An exposed proline at the start of a helix marks the binding site on the target, a stress-response A/B barrel domain-containing protein. Nonpolar side chains line this helix and its neighbouring loops, with charged residues around the rim.

Target sequence: MSVLHNVLIRWAPETPAAHRDRARGIARGLAQRIVGIEWLVEGPSVSPEGLEDGFDYALSMSFTDEAARDNYLPHPAHQELVALFADGAIEKVVVYDLVA

Starting design, a 94-residue minibinder: HLSEEEREEFFEAFLEELIRILEEIFEEVYQEMAPDLSEEEKEALLERAKRIVRFIMEMQKGLIKRIAEDPGAQENYREQSKIFFRMLAEKLLQ

Predicted structure:
């Protein structure tokens, strides 16, 4: 059973564009560096409803199974991305995994 | 079969272990690559790294609690963290 891993980010107000671009670059590269990712999409909200509650970036991916998702989490490539989020780049993160 | 309290205790102990490993790796890397850093500069970089690692660990608390009874998964997490800590130490020097 595939696992969908969804991450919503609210950037900190003062986060430089270069920092956000660097984080997005790492995110786009994860599928090539980490085994078990079936697909990955990322980007800003394009919703016309205005219900983002300030969350202005999403990263979504599908894992082949729960084990692939569990192996992804400690992977250094993933930790590199999370470190950019931790280092003053985000105000809030929401993570929501579901079986697909 | 650990209780939730025992899993929380494991999380805290594992976090402290990883922080000790981070301290060791930072000292090693800075002695090798930047031996002339002042003690003040080294402490500031290490404190920044600790905030990052604590943030990551809090985000991954659920995973860490699930591996509390799985020594192989614990070792994998530890080894992957060491690779990441060296990367982090090198990047913060830049």
């Amino acid at each position: 059973m595939s696992v969908l891993h969804n991450v919503l980010i609210r950037w900190a107000p003062e986060t430089p564009a270069a920092h956000r671009d660097r984080a997005r670059g790492i995110a786009r590269g994860l599928a090539q560096r980490i085994v078990g990712i079936e697909w990955l999409v990322e980007g800003p909200s394009v919703s016309p409803e205005g219900l983002e509650d300030g969350f202005d970036y999403a990263l979504s991916m599908s894992f082949t199974d729960e084990a692939a998702r569990d192996n992804y989490l400690p992977h250094p490539a993933h930790q590199e991305l999370v470190a950019l989020f931790a280092d003053g780049a985000i105000e809030k993160v929401v993570v929501y995994d579901l079986v697909a | 079969h650990l209780s939730e309290e025992e899993r929380e205790e494991f999380f805290e102990a594992f976090l402290e272990e990883l922080i000790r490993i981070l301290e060791e790796i930072f000292e090693e890397v800075y002695q090798e690559m930047a031996p002339d850093l002042s003690e003040e500069e080294k402490e500031a970089l290490l404190e920044r790294a600790k905030r990052i690692v604590r943030f990551i660990m809090e985000m991954q608390k659920g995973l860490i609690k699930r591996i509390a009874e799985d020594p192989g998964a614990q070792e994998n997490y530890r080894e992957q963290s060491k690779i990441f800590f060296r990367m982090l130490a090198e990047k913060l020097l830049q």

All structures and effects on binding described here are computed estimates, and none is a measured result. The binder meets the target with its second and third helices. Helix 2 runs from target Asp87, past Val82, to Leu73 and Asp70, while helix 3 covers target Pro74, Pro76, Gln79 and Glu80. Each trial compares a variant of the binder with the working design, the best ranked up to that point.

Trial 1 puts valine in place of Ile56, and the variant is predicted to be a far weaker binder than the starting design. Both side chains rest against target Val82 from helix 2, so no change of partner explains the result. Valine is one carbon smaller and may fill the space less snugly. Ile56 stays.

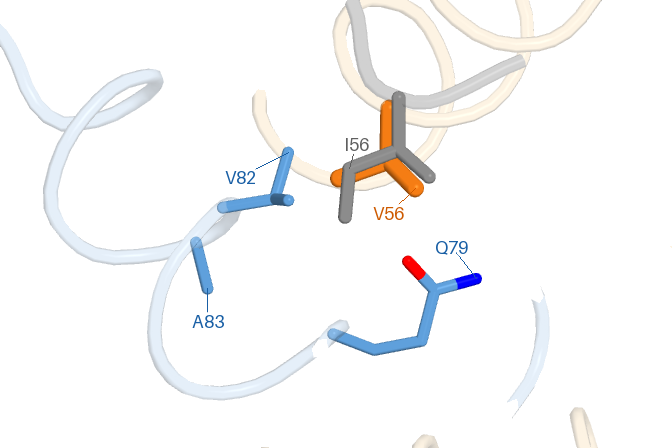
Valine (orange) in place of binder Ile56 (gray), with target Gln79, Val82 and Ala83 in blue. Throughout, dashed lines are the polar contacts of just the one model drawn; the text follows the consensus of the predictions, so the two can differ.

In trial 2, with tyrosine in place of Phe11 and lysine in place of Arg66, binding is expected to increase. Position 11, on helix 1, has no lasting target contact with either ring. On helix 2, Lys66 keeps the arginine's salt bridge to target Asp70 and adds one to target Glu66, although it remains near the like charge of target Arg69. The added pairing may help, but the effects of the two mutations cannot be separated. Both enter the working design.

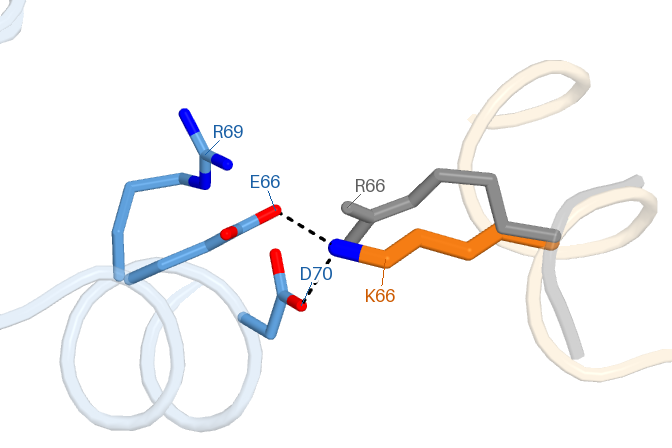
Lysine in place of binder Arg66, with target Glu66, Arg69 and Asp70.

Valine in place of Phe84, in trial 3, seems to diminish predicted affinity sharply. The phenylalanine extends from helix 3 across target Pro76, Gln79 and Ala83. Valine keeps the first two but falls short of Ala83, and a new contact between binder Phe55 and target Ile90 does not compensate. A small branched side chain probably covers too little of the target helix. Phe84 is retained.

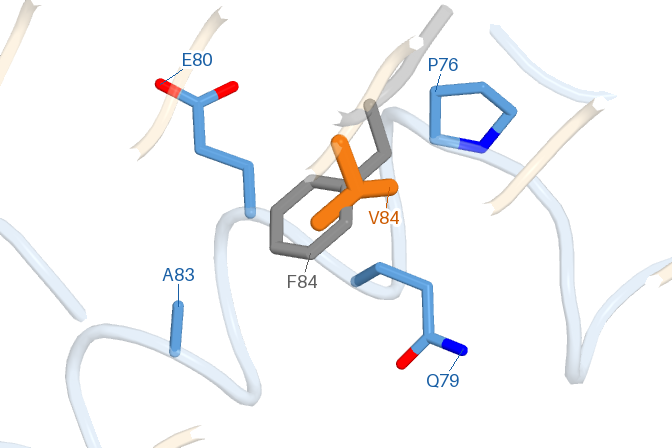
Valine in place of binder Phe84, with target Pro76, Gln79, Glu80 and Ala83.

Should the binder carry glutamate in place of Lys66, as in trial 4, its affinity is predicted to fall. The salt bridges to target Glu66 and Asp70 disappear, and the new carboxylate lies close to that same aspartate. Exchanging attraction for repulsion at this acidic patch is the likely cost, and the working design keeps Lys66.

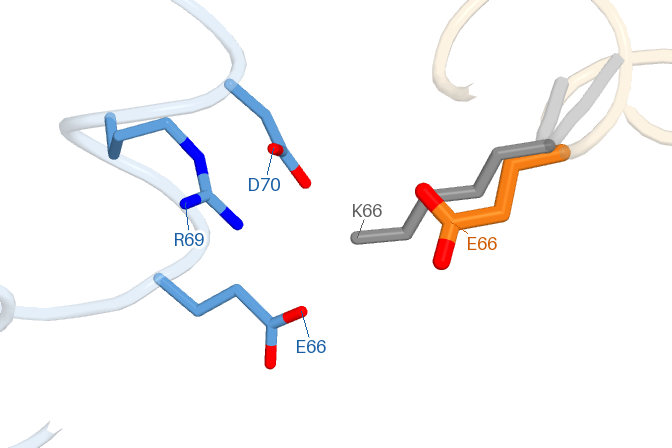
Glutamate in place of binder Lys66, with target Glu66, Arg69 and Asp70.

Trial 5 has asparagine in place of Tyr77, and the predicted outcome is a large loss of affinity. The tyrosine, on helix 3, lies against target Pro74, a commonly favorable pairing of an aromatic ring with proline. The variant cannot be placed reliably on the target, so its contacts are unknown, but a short polar amide is plausibly a poor substitute for the ring. Tyr77 stays.

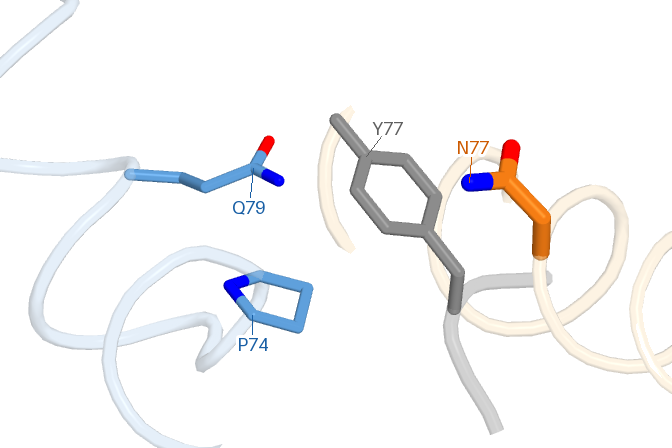
Asparagine in place of binder Tyr77, with target Pro74 and Gln79.

In trial 6, the effect of lysine in place of Phe55 is to keep computed affinity about unchanged. The phenylalanine, on helix 2, touches target Val82 and Ala86, whereas lysine touches only Ala86. Nearby, binder Ile56 gains contact with target Ala83, and binder Ile52 parts from target Ala86. The lysine's hydrocarbon stem and this repacking may together make up for the ring. The mutation is not carried forward.

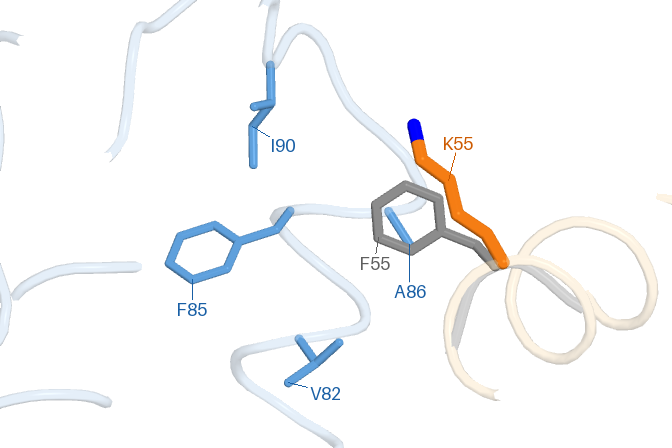
Lysine in place of binder Phe55, with target Val82, Phe85, Ala86 and Ile90.

The variant in trial 7, with aspartate in place of Lys91, is predicted to be a far stronger binder. In the working design the lysine, near the end of helix 3, only grazes target Glu80, and in the starting design it sits near the positive charge of target Arg22. Aspartate forms a salt bridge with that arginine, which suggests that a negative charge suits this edge much better.

Contacts also shift elsewhere. The salt bridge to target Asp87 passes from binder Arg48 to Arg51, binder Ile56 and Phe84 pick up target Ala83 and Glu80 respectively, and binder Leu63 loses touch with target Asp70. Asp91 joins the working design.

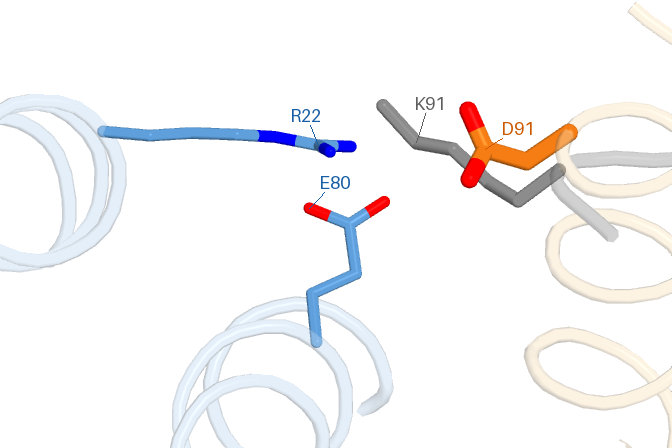
Aspartate in place of binder Lys91, with target Arg22 and Glu80.

With isoleucine in place of Met57 and methionine in place of Phe85, in trial 8, binding is expected to stay roughly level. These binder positions, on helices 2 and 3, make no persistent contact with the target before or after, which may explain the tolerance. Binder Phe84 gains a contact with target Ala83 without evident benefit. Neither mutation is kept.

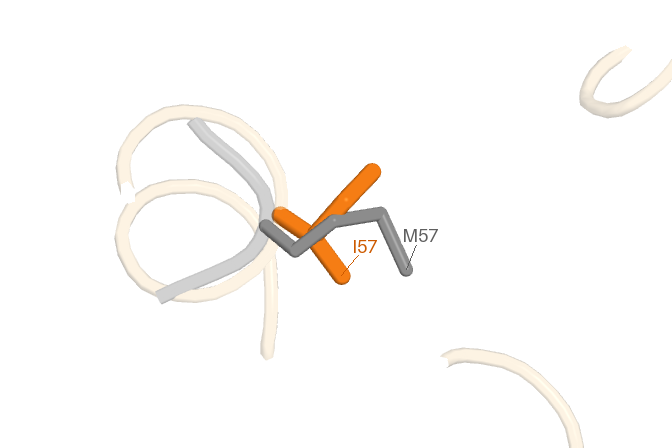
Isoleucine in place of binder Met57, with no target residue close enough to be drawn.

Arginine in place of Phe84, in trial 9, appears to diminish modelled affinity greatly. The phenyl ring lies over target Pro76, Gln79 and Glu80, while the arginine variant has no dependable bound arrangement. Although arginine is long and could in principle pair with the glutamate, this result and that for valine suggest a need for both size and nonpolar character. Phe84 remains.

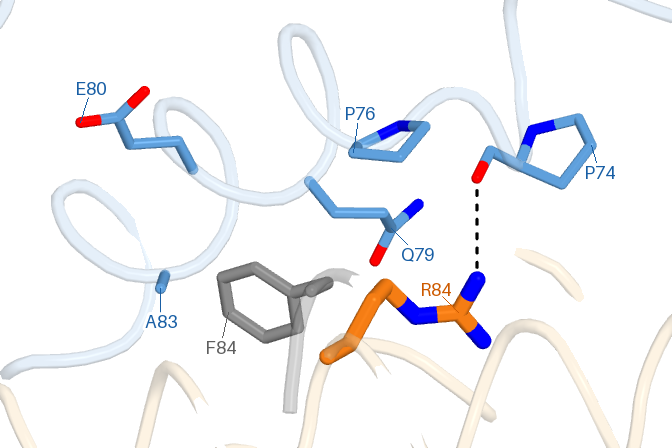
Arginine in place of binder Phe84, with target Pro74, Pro76, Gln79, Glu80 and Ala83.

If the binder carries tyrosine in place of Leu63, as in trial 10, its affinity is expected to rise. From helix 2, leucine reaches only target Leu73, whereas tyrosine lies against both Leu73 and Asp70. A hydrogen bond also appears between binder Ser81 and target Gln79. The larger ring probably covers more of this mixed surface, where its hydroxyl would suit the polar surroundings. Tyr63 is carried forward.

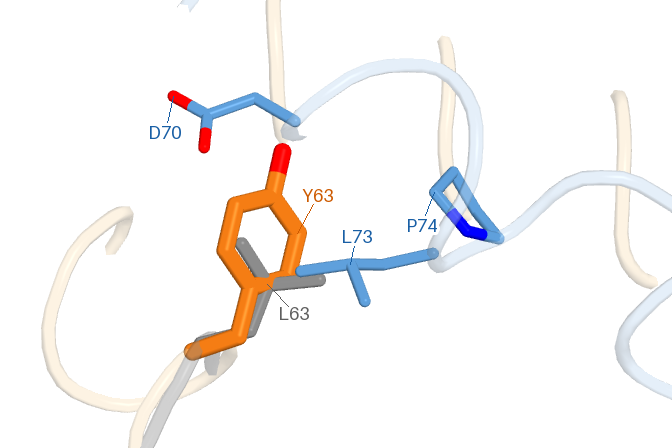
Tyrosine in place of binder Leu63, with target Asp70, Leu73 and Pro74.

Trial 11 has lysine in place of Glu58, and the prediction is essentially no change in affinity. Although the position belongs to helix 2, neither side chain engages the target steadily, so the reversed charge presumably goes unfelt across the interface. The working design keeps Glu58.

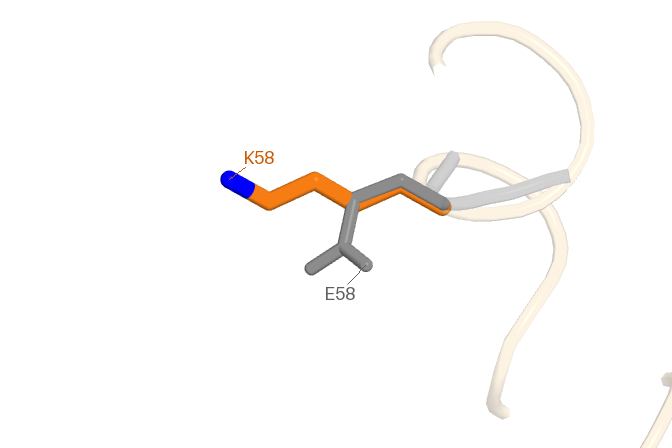
Lysine in place of binder Glu58, with no target residue near enough to be shown.

In trial 12, the effect of arginine in place of Phe55 is to lower predicted affinity steeply. The ring now contacts target Val82, Phe85 and Ala86, of which arginine keeps only Ala86. Target Gln79 loses its contacts with binder Ile56 and Ser81 and hydrogen bonds to binder Gln60 instead. Target Asp87 gains a salt bridge with binder Arg48 and a contact with binder Ile52.

Lost nonpolar packing may contribute, but positive charge alone cannot be the reason, because lysine is tolerated in trial 6. The bulkier guanidinium group may fit less well, or the ring may matter more in this working design, where it also reaches target Phe85. The binder keeps its phenylalanine.

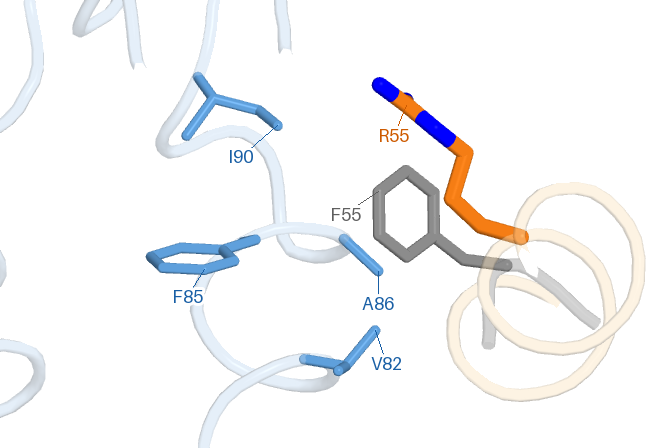
Arginine in place of binder Phe55, with target Val82, Phe85, Ala86 and Ile90.

The variant in trial 13, with lysine in place of Gln60, is modelled as a weaker binder. The glutamine, on helix 2, hydrogen bonds to the backbone of target Leu73 and to target His78. Lysine leans on the same residues but makes neither bond. A neutral amide, able both to donate and to accept, seems the better match for these partners, and Gln60 stays.

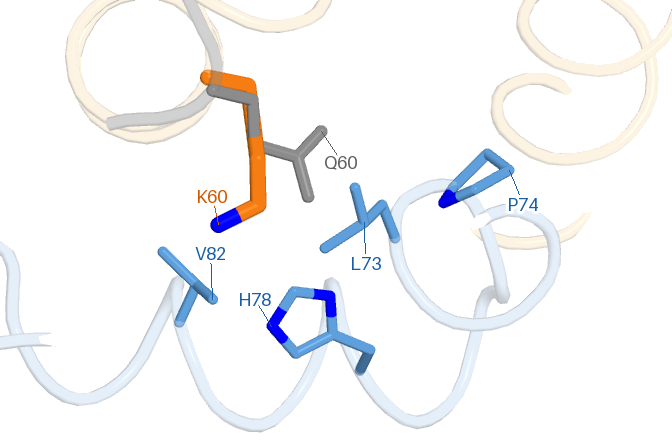
Lysine in place of binder Gln60, with target Leu73, Pro74, His78 and Val82.

With glutamine in place of Phe84, in trial 14, binding is expected to decrease greatly. In the working design the ring spans target Pro76, Gln79, Glu80 and Ala83, whereas the variant's placement is too uncertain for contacts to be assigned. A neutral polar side chain thus fares poorly, as the small and charged ones do, pointing to the broad nonpolar face of the ring as the useful feature. Phe84 is retained.

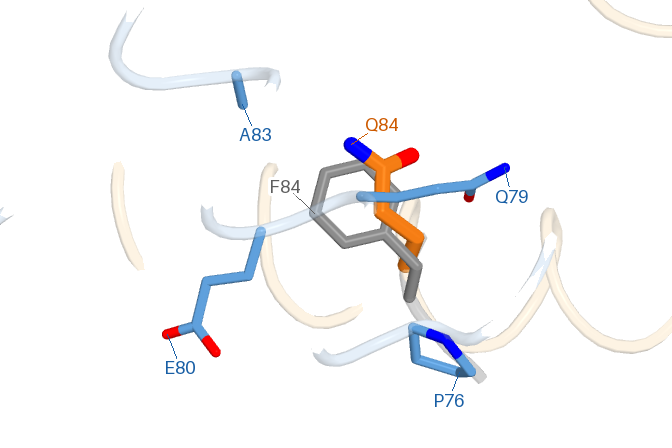
Glutamine in place of binder Phe84, with target Pro76, Gln79, Glu80 and Ala83.

Glutamate in place of Met33, in trial 15, seems to leave predicted affinity intact. The position lies on helix 1 and has no stable target contact with either residue, so the added charge probably has little to act on. The working design is unchanged.

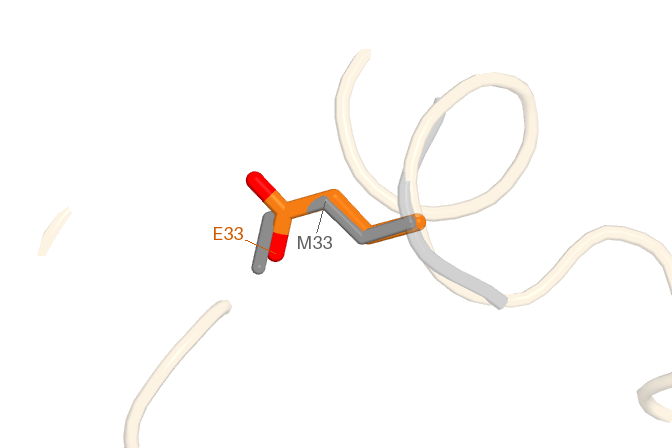
Glutamate in place of binder Met33, with no target residue within drawing range.

Should the binder carry phenylalanine in place of Asp91, as in trial 16, its affinity is predicted to fall sharply. The ring rests on target Arg22 but cannot form the aspartate's salt bridge. Binder Phe55 and Ile56 lose target Phe85 and Ala83 respectively, and the bridge to target Asp87 returns from binder Arg51 to Arg48. New polar links, from binder Gln60 to target Gln79 and from binder Lys66 to target Glu66, do not offset these losses. Because aspartate outranks both lysine and phenylalanine, its charge is probably what counts. Asp91 stays.

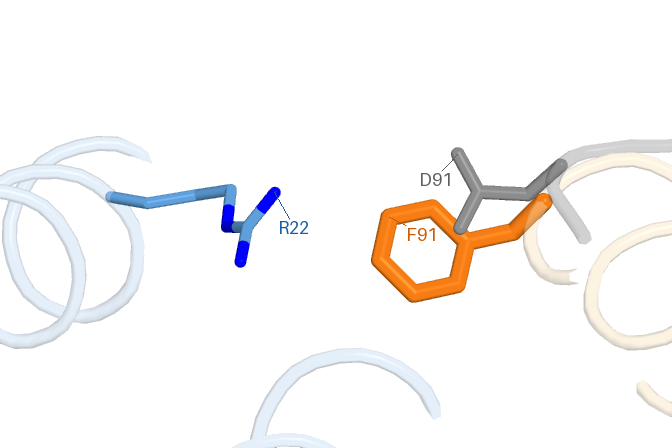
Phenylalanine in place of binder Asp91, with target Arg22.

Trial 17 has asparagine in place of the binder's own Asp70, and the predicted outcome is no appreciable change in affinity. This loop position makes no sustained contact with the target as either acid or amide, consistent with its charge mattering little. The mutation is not adopted.

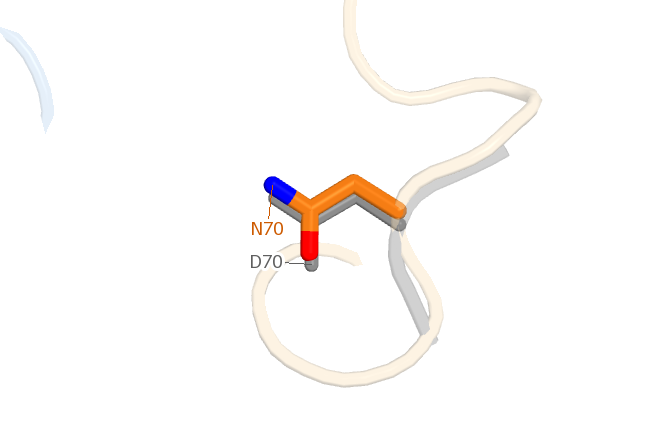
Asparagine in place of binder Asp70, with no target residue close enough to appear.

The best design overall is the variant from trial 10, which is predicted to bind far more strongly than the starting design and has a confidently modelled interface. It carries tyrosine in place of Phe11, tyrosine in place of Leu63, lysine in place of Arg66 and aspartate in place of Lys91.

Final sequence: HLSEEEREEFYEAFLEELIRILEEIFEEVYQEMAPDLSEEEKEALLERAKRIVRFIMEMQKGYIKKIAEDPGAQENYREQSKIFFRMLAEDLLQ

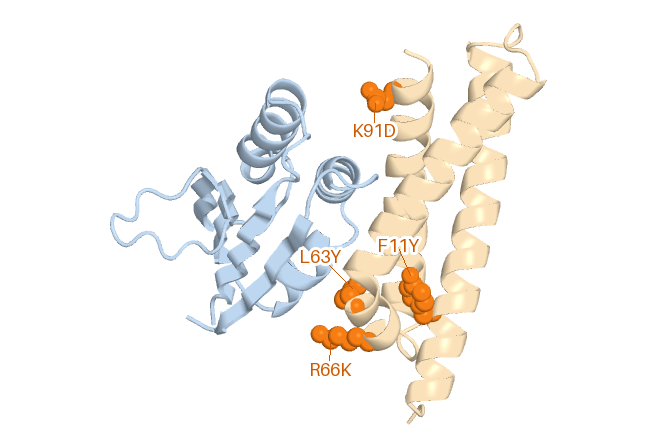
The whole final complex, with the target in pale blue, the binder in pale orange and the side chains that differ from the start as orange spheres.

The predictions favor a binder that covers the centre of this site with large, mostly nonpolar side chains. On helix 3, these are Phe84 across target Pro76, Gln79, Glu80 and Ala83, and Tyr77 against target Pro74. On helix 2, they are Ile56 against target Val82 and Tyr63 over target Asp70 and Leu73, together with Phe55 beside target Val82, Phe85 and Ala86, although lysine matches Phe55 in an earlier working design. Among these, binder Gln60 supplies an amide for hydrogen bonds to target His78 and the Leu73 backbone.

At the rim, the predictions favor complementary charge, with an acid at binder position 91 facing target Arg22 and a base at binder position 66 facing target Asp70. The binder substitutions they advise against are smaller side chains at 56 or 77, a small, polar or charged one at 84, arginine at 55, lysine at 60, an acid at 66 and loss of the acid at 91. Variants altered only at positions that do not touch the target leave predicted binding about where it is.